# An antibody Fv meets a PadR family regulator

Let us begin with the surface our binder covers. It is a patch of helices, short strands and connecting loops, where many acidic side chains lie among hydrophobic ones. It belongs to our target, a PadR family transcriptional regulator from Halobacteria.

Here is the target: MRSDLSAAEVHELRQDVSKFQTRILEILAEEDRYGLAVKRELEDYYGEKVNHGRLYPNLDGLIDYGLVEKSQLDRRTNNYELTDAGRAFVENDLEWQNSHANEDNGGGE

And here is the starting antibody Fv: VH: EVQLQQSGPELVRPGASMKISCKASGYTFEYQQMNWVKQSHGKNLEWIGLILVLFRFTSYNQKFKGKATLTVDKSSSTAYMELLSLTSEDSAVYYCARLDTRRGTNEFEMYWGQGTTLTVSS VL: QAVVTQESALTTSPGETVTLTCRSSTGAVGSRDFANWVQEKPDHLFTGLIGGTSYRIPGVPARFSGSLIGDKAALTITGAQTEDEAIYFCALYRNLHWVFGGGTKLTVL

The two are predicted to dock like this:
């Protein structure tokens, strides 16, 4: 629907956004979530524990990049949601992976 | 010390294009959101758009799509706004405004340039 | 098409407490709107005061505070001083878009 990223911009994002961060963006693309919910979804995906020391610095990085916005729900709880930039990244990354999967017989990133 | 230095005042004719620069000094230019704001009649502020410097992602006020183009040069820490097809309605003072956020917080710090006066006159 | 509304003018006296407000046409102003307050002094001198609703930007005098009051964002000056005579703009932010209010001219007599 909305994509303000060029191919060159997606290339730069892919160099700086880790695979772990990409999973966070994909989780938030379904709906905004508080941090514990993101943690649980990642643990379901990986089949192992995801600790605070890995999760929150990666969320902070996505916020610094402008791909995620953090807002305070209450004194102890923050909500995380994609910006239009984060949504554009996820959409373009999925298109890139699908095209490479078809061309490289599923050897995509 | 965060400092934003904008290019000087301009007098241009209708129909021309014009690019305003905004040079940032300080650290971490690429992790910043650079905003552009139009001030008309000495009071009213209109947000034109922003650029996420690291990835050159742009977001525009619908009113200014097609009028303004935002770019950055990371090597010189300079943001640019080009205004196209100028008319007298584009006469205003234009500001760049840098948004800094502390990592992992909702602590927004907005720093403003000195402004660039644009006069469009026949 | 959000419209951000502020008082057009307020008058106070040195030492008094004054509160400026910021209202949105689309609903109550909350933490997800990241209200910012900016001061304009004569000859186009713009200074950020408050970001993210209540965060006082370094170097800003402690008499300036930001908050949410009811459905509005608020800037409170506790013990106004003559140098606080200025125009104060509220700006609301969501998803990589800003909307500025019309500004409040504060006179300190």
């Amino acid at each position: 629907m909305r994509s303000d990223l060029s191919a060159a911009e997606v290339h730069e994002l892919r160099q700086d956004v880790s695979k772990f961060q990409t999973r966070i963006l994909e989780i938030l693309a379904e709906e905004d979530r508080y941090g514990l919910a993101v943690k649980r979804e990642l643990e379901d995906y990986y089949g192992e524990k995801v600790n605070h020391g890995r999760l929150y610095p990666n969320l902070d990085g996505l916020i610094d990049y402008g791909l995620v916005e953090k807002s305070q729900l209450d004194r102890r709880t923050n909500n995380y949601e994609l910006t239009d930039a984060g949504r554009a990244f996820v959409e373009n990354d999925l298109e890139w992976q699908n095209s490479h999967a078809n061309e490289d017989n599923g050897g995509g990133e | 010390e965060v400092q934003l230095q904008q290019s000087g005042p301009e007098l241009v004719r209708p129909g021309a294009s014009m690019k305003i620069s905004c040079k940032a000094s300080g650290y971490t230019f690429e992790y910043q959101q650079m905003n552009w704001v139009k001030q008309s009649h000495g009071k009213n502020l209109e947000w034109i758009g922003l650029i996420l410097v690291l990835f050159r992602f742009t977001s525009y006020n619908q009113k200014f799509k097609g009028k303004a183009t935002l770019t950055v040069d990371k090597s010189s820490s300079t943001a640019y706004m080009e205004l196209l097809s100028l008319t007298s309605e584009d006469s205003a003072v234009y500001y760049c405004a840098r948004l800094d956020t502390r990592r992992g917080t909702n602590e927004f710090e907005m720093y403003w340039g000195q402004g660039t006066t644009l006069t469009v006159s026949s | 098409q959000a419209v951000v509304t502020q008082e057009s003018a307020l008058t106070t006296s040195p030492g008094e407490t004054v509160t400026l407000t910021c209202r949105s046409s689309t609903g109550a102003v909350g933490s997800r709107d990241f209200a910012n307050w900016v001061q304009e002094k004569p000859d186009h001198l713009f200074t950020g005061l408050i970001g993210g609703t209540s965060y006082r930007i370094p170097g800003v005098p402690a008499r300036f505070s930001g908050s949410l009051i009811g459905d509005k964002a608020a800037l409170t000056i506790t013990g106004a001083q003559t140098e606080d005579e200025a125009i104060y703009f509220c700006a609301l932010y969501r998803n990589l878009h800003w909307v500025f209010g019309g500004g409040t001219k504060l006179t300190v007599l």

Every structure and outcome we discuss comes from computation, and none from measurement. Numbering runs sequentially along each chain rather than by an antibody scheme. I call binder residues heavy or light, and the others belong to the target. Each variant is made from the best design so far, the parent, and compared with it.

## Variant 1

We start with heavy L52D + heavy L54Y + light S31D, and the result is a large predicted loss. In the parent, heavy L52 and L54 in CDR-H2 rest against target G66 and Y65, while light S31 hydrogen-bonds to the backbone of target Q72. The variant cannot be placed reliably, so its contacts are unknown. Bringing aspartates to an acidic surface plausibly hurts, but we cannot separate the mutations.

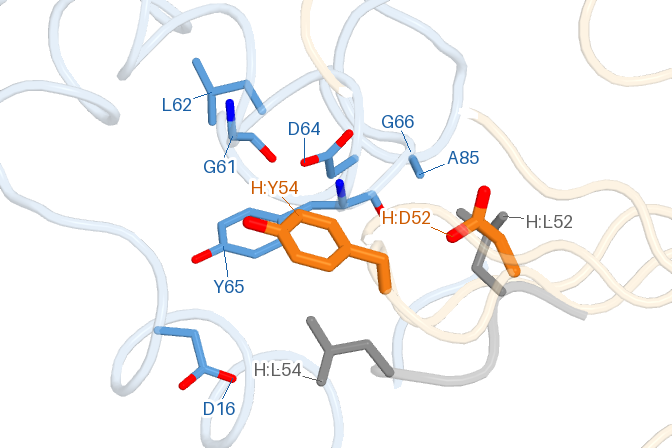
Heavy L52D + heavy L54Y are laid onto the parent's pose near target D64, Y65 and G66, with old side chains gray, new ones orange and target residues blue. In every panel, a dashed line is a polar contact in that particular model; the text follows the consensus of the predictions, so the two can differ.

## Variant 2

With heavy R103G, in CDR-H3, the modelled interface improves. The arginine lies against target D60 and D64 and forms a salt bridge with the latter, whereas glycine only grazes D64. Heavy F55 also loses contact with target D16. In exchange, the backbone of neighbouring heavy G104 gains a hydrogen bond to target D64. My inference is that a small, flexible residue lets the loop settle in a way that outweighs the salt bridge. This variant becomes the parent.

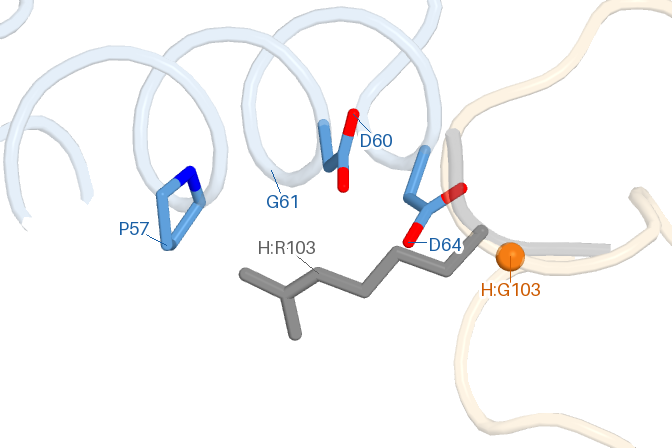
Heavy R103G is shown with target P57, D60, G61 and D64.

## Variant 3

Heavy Q33H + heavy E109L + light S31T underperforms badly in silico. Heavy H33 now brushes target G66, heavy position 109 has no lasting contact before or after, and light T31 keeps the bond to the target Q72 backbone. Elsewhere, heavy N106 gains packing against target K70, but light N95 loses its backbone hydrogen bond to target E69. That loss may contribute, though we cannot assign it to any one mutation.

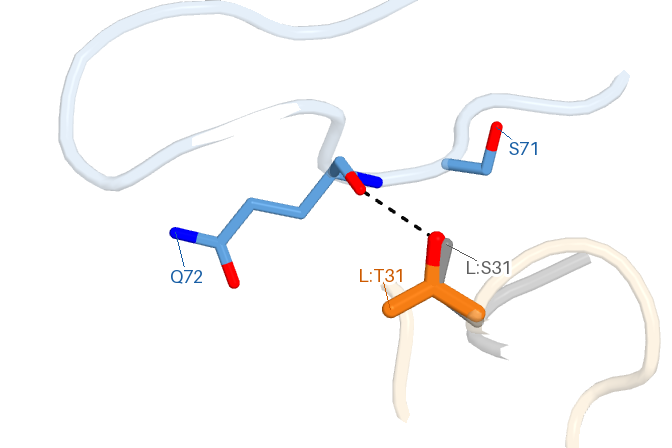
Light S31T appears beside target S71 and Q72.

## Variant 4

Now take light L96D, in CDR-L3: predicted binding is much weaker. The parent's leucine sits against target T83 and A85, and with aspartate the model finds no trustworthy arrangement of the complex. The likely trouble is that we remove a hydrophobic contact and put a negative charge near target E69 and D84.

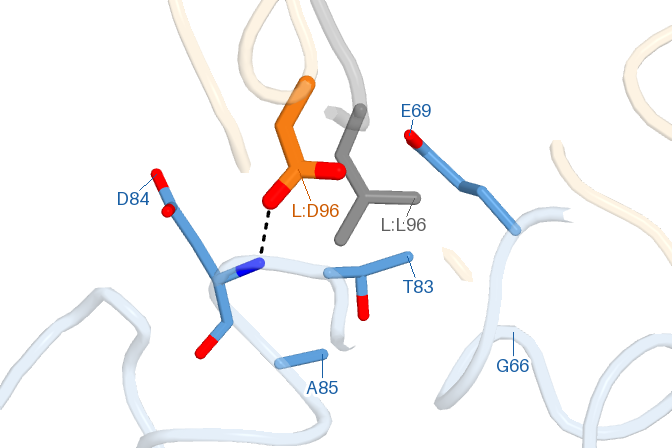
Light L96D is seen with target E69, T83, D84 and A85.

## Variant 5

Heavy R102Y + light S31T + light R94H is inferior by the score. Heavy position 102 holds no persistent contact either way, light T31 still bonds to target Q72, and light H94 gives up the arginine's faint touch on target E69. Further off, heavy F57 leaves target S3, and heavy G104 loses its bond to target D64. The cost may therefore be indirect, through the shape of the loops.

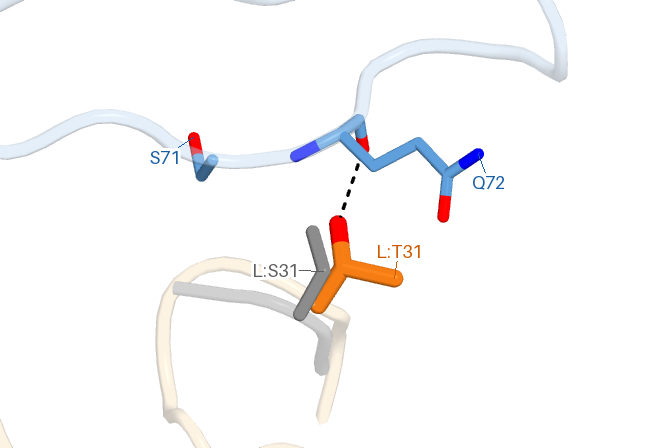
Target S71 and Q72 are drawn next to light S31T.

## Variant 6

Next comes heavy Y31M + heavy S59N + light N95Y, and the modelled interface deteriorates sharply. In the parent, light N95 nestles against target T83 and D84, hydrogen-bonds to both the side chain and backbone of D84, and uses its own backbone to bond to target E69. Heavy Y31 leans on target D64 and Y65, while heavy S59 has no regular partner. No dependable pose emerges for the variant. I suspect bulky tyrosine cannot reproduce the asparagine's network, but that mutation is not tested alone.

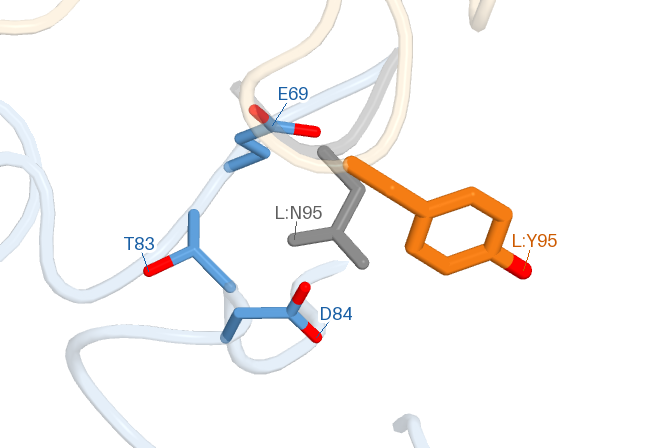
Light N95Y is superimposed on the parent's pose, with target E69, T83 and D84.

## Variant 7

Heavy R56D reverses a charge in CDR-H2 and gives a predicted loss. Arginine forms a salt bridge with target E12, whereas aspartate finds no stable partner. Heavy F57 also loses target S3, and a new backbone hydrogen bond from light L96 to target E69 does not make up the difference. Replacing an attraction with a possible repulsion is a reasonable explanation.

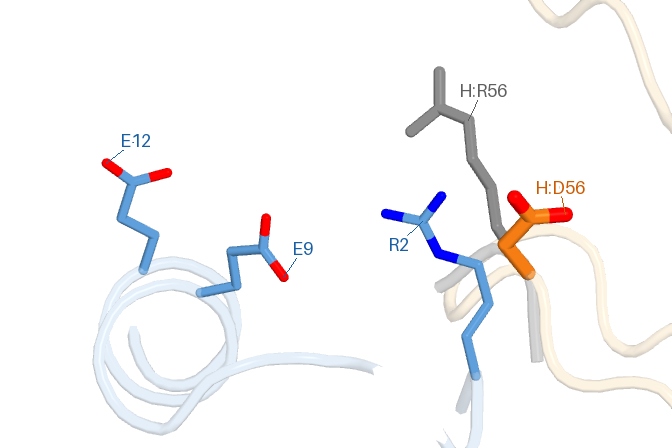
Heavy R56D is shown near target R2, E9 and E12.

## Variant 8

For heavy F55I + heavy S59Y + heavy G103H, predicted binding is weaker. Heavy I55 keeps the phenylalanine's contact with target L13 but loses Y65. Heavy Y59 newly packs against and hydrogen-bonds to target D84, while heavy F57 loses that same partner. Heavy H103 skims target I63 instead of D64, heavy G104 loses its bond to D64, and heavy Y31 parts from target Y65. It seems that an attractive new contact cannot pay for so much disturbance.

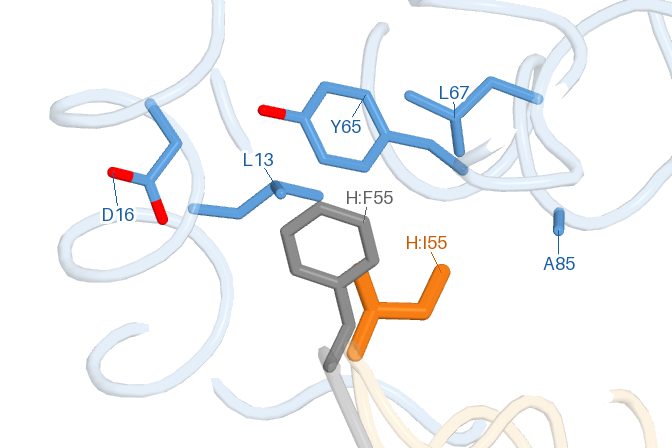
Heavy F55I sits among target L13, D16, Y65, L67 and A85.

## Variant 9

Heavy L54R leaves predicted binding essentially unchanged. Like leucine, arginine lies against target Y65, presumably using the hydrocarbon part of its side chain, and it adds a salt bridge with target D16. Why is there no benefit? Perhaps ordering a long, charged side chain and stripping away its water costs as much as the bridge returns. We keep the parent with leucine.

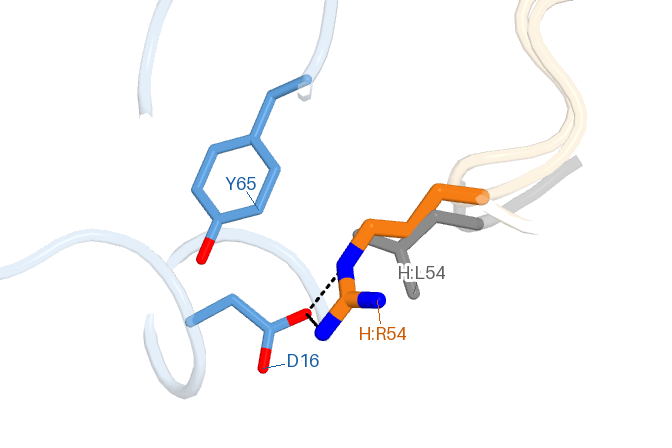
Heavy L54R appears with target D16 and Y65.

## Variant 10

Heavy L54K + heavy G104E + light R32N is far inferior by the score. Heavy K54 trades target Y65 for a salt bridge with D16. Heavy E104 retains the backbone bond to target K70 but loses the one to D64. Light N32 gives up the arginine's salt bridge with target E81 and only brushes S71. The binder also shifts, and heavy F57 loses target S3. Glutamate near target D60 and D64 looks unfavorable, although any of these mutations could contribute.

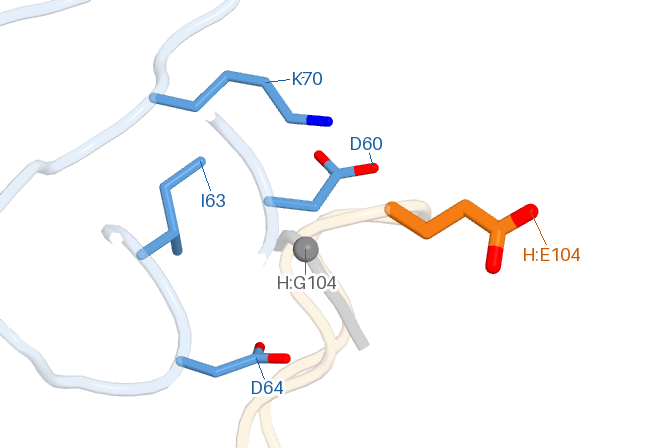
Heavy G104E is drawn with target D60, I63, D64 and K70.

## Variant 11

Heavy R56G + heavy N106Y + light S31T brings a large predicted loss. Heavy G56 cannot form the salt bridge with target E12. Heavy N106 packs against target E69 and hydrogen-bonds to the K70 backbone, but tyrosine there has only a glancing contact with K70. Light T31 keeps its bond to target Q72, and heavy F57 again loses target S3. The missing polar contacts of the heavy chain are the natural suspects.

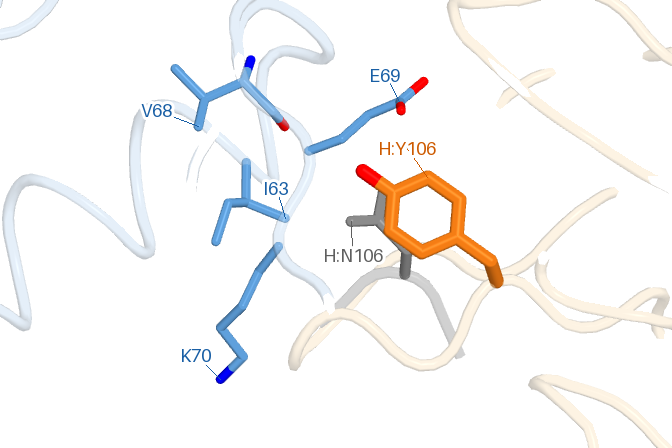
Heavy N106Y is shown beside target I63, V68, E69 and K70.

## Variant 12

With light H97G, the design underperforms by a wide margin in silico. The histidine hardly reaches target M1, yet without it the complex has no convincing pose. So slight a contact does not explain the result. Possibly histidine supports CDR-L3, and glycine loosens the loop that carries light N95 and L96.

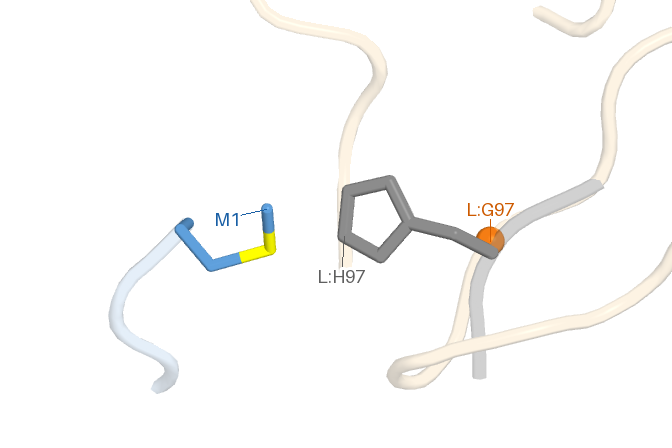
Light H97G is overlaid on the parent's pose near target M1.

## Variant 13

Heavy T101I + light S31T + light F34H outperforms the parent in silico. Heavy I101 exchanges the threonine's hydrogen bond to target D64 for faint contact with I63 and D64. Light T31 keeps the bond to target Q72 and now packs against it too. Light H34 stays on target S71 but loses the phenylalanine's contact with K70.

Around them, target K70 gains a backbone hydrogen bond from heavy G103 and packing from heavy N106, and the light L96 backbone bonds to target E69. Heavy F57 loses target S3, and heavy G104 its bond to D64. I infer a better fit along the target strand, with the credit going to the combination. We carry all three mutations forward in the new parent.

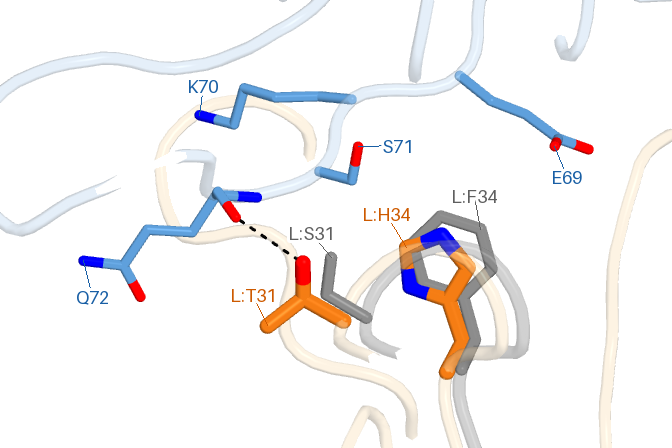
Light F34H + light S31T are shown along target E69, K70, S71 and Q72.

## Variant 14

We now see heavy Q33H alone, and the modelled interface deteriorates. Neither side chain holds on to the target, so direct contacts offer no explanation. Light H34 gains a hydrogen bond to the target K70 backbone, but heavy G103 and G104 lose backbone bonds to target D64 and K70 respectively, and heavy F57 leaves target D4. This CDR-H1 position may help to arrange the neighbouring loops, which would also fit variant 3.

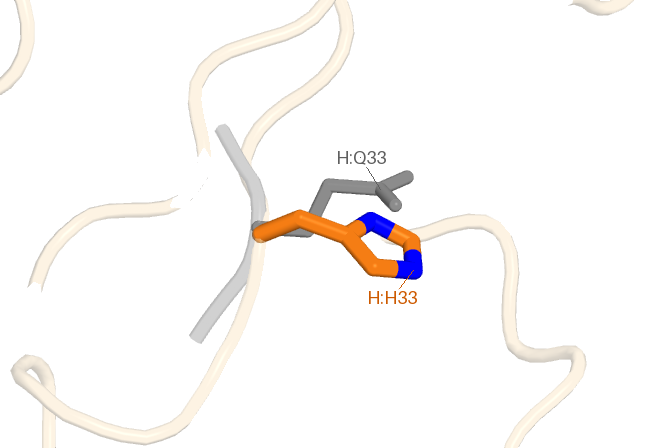
Heavy Q33H is shown with no target residue close enough to be drawn.

## Variant 15

Heavy Y31R comes out about level with the parent by the score. Tyrosine rests on target Y65, whereas arginine merely grazes D64. Heavy R56 gains contact with target E9, while heavy F57 loses D4. The aromatic ring appears replaceable here, but a positive charge earns no evident advantage, so the parent stays.

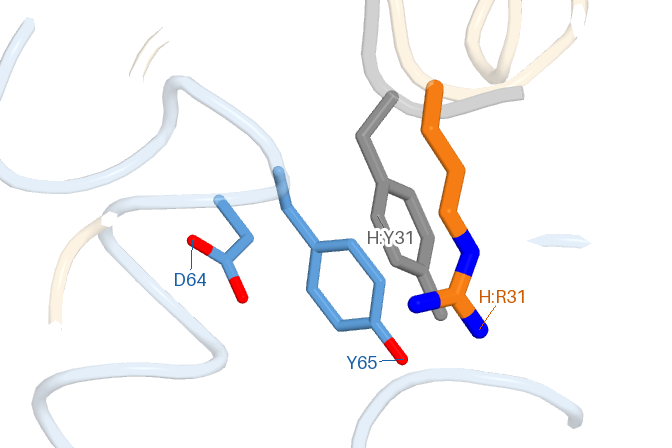
Heavy Y31R appears next to target D64 and Y65.

## Variant 16

Introduce light R32I, in CDR-L1, and predicted binding is weaker. Isoleucine preserves the packing against target S71 but cannot make the salt bridge with E81. Light Y93 also loses its packing and hydrogen bond with target E69, although light H34 picks up a bond there. The arginine's charge therefore seems useful, in agreement with variant 10.

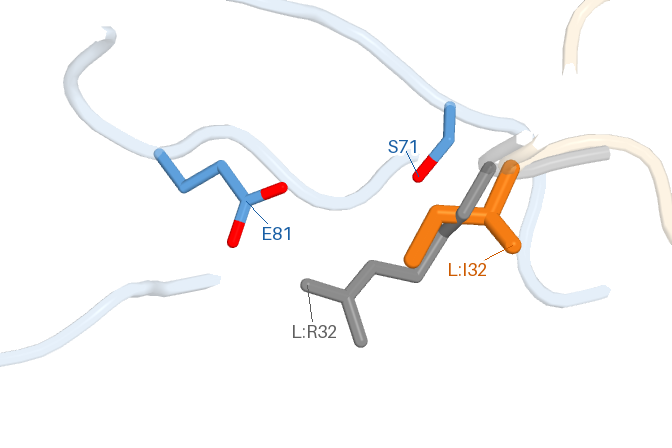
Light R32I is drawn with target S71 and E81.

## Variant 17

Heavy I101T + light T31S + light R94H, which includes two reversions, gives a predicted loss. Heavy T101 skims target I63 and D64 just as isoleucine does. Light S31 keeps the bond to target Q72 without the packing, and light H94 adds a faint touch on target E81 to that on E69. Heavy G103 loses its bond to target K70, light H34 replaces light Y93 in bonding to target E69, and heavy F57 swaps target D4 for S3. A looser hold on the strand may be responsible, but light R94H prevents us from blaming the reversions alone.

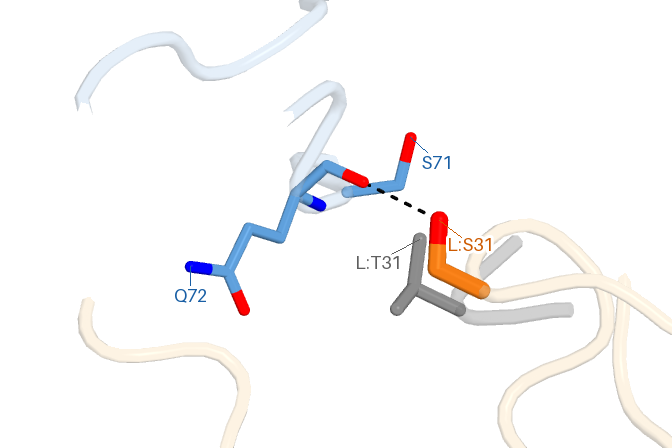
Light T31S is shown beside target S71 and Q72.

## The resulting design and what the target wants

The overall best is variant 13, which carries heavy T101I + heavy R103G + light S31T + light F34H. It is far superior to the start by the score, and its interface is predicted with moderate confidence.

Here is its sequence: VH: EVQLQQSGPELVRPGASMKISCKASGYTFEYQQMNWVKQSHGKNLEWIGLILVLFRFTSYNQKFKGKATLTVDKSSSTAYMELLSLTSEDSAVYYCARLDIRGGTNEFEMYWGQGTTLTVSS VL: QAVVTQESALTTSPGETVTLTCRSSTGAVGTRDHANWVQEKPDHLFTGLIGGTSYRIPGVPARFSGSLIGDKAALTITGAQTEDEAIYFCALYRNLHWVFGGGTKLTVL

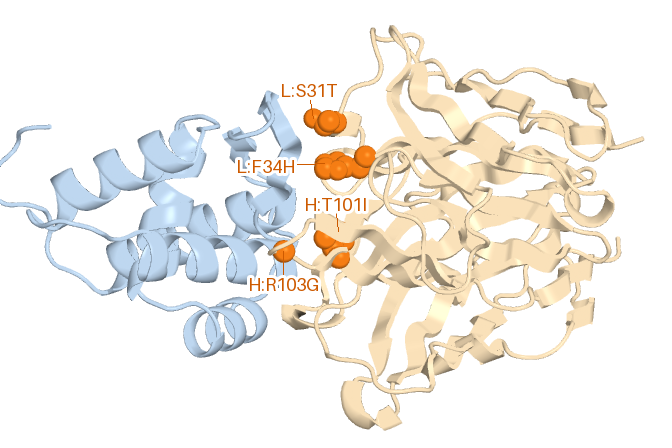
The whole final complex is shown with the target pale blue, the binder pale orange and the side chains that differ from the start as orange spheres.

So what do the predictions favor? First, they favor hydrophobic and aromatic side chains in CDR-H2. Heavy L52, L54 and F55 together cover target L13 and Y65 through L67, while heavy F57 lies against target D4, L5, D84 and A85. Nearby, leucine at light 96 suits target T83 and A85 far better than aspartate.

Second, they favor a hydrogen-bonded fit around the target strand from E69 to Q72. Glycines at heavy 103 and 104 offer their backbones, and compact asparagines at heavy 106 and light 95 bond to target K70 and D84 respectively. Light Y93 engages target E69, and light R32 supplies a positive partner for E81. Light T31, light H34 and heavy I101 are supported only as a set.

Finally, the predictions discourage new acidic residues facing this surface, since every variant that adds one fares worse. Positive charge, however, depends on position. Arginine beats aspartate at heavy 56, although its salt bridge is not among the final contacts; it is neutral at heavy 31 and 54, and loses to glycine at heavy 103. The predictions also favor keeping heavy Q33 and light H97, so avoid assuming that a residue with little target contact is free to change.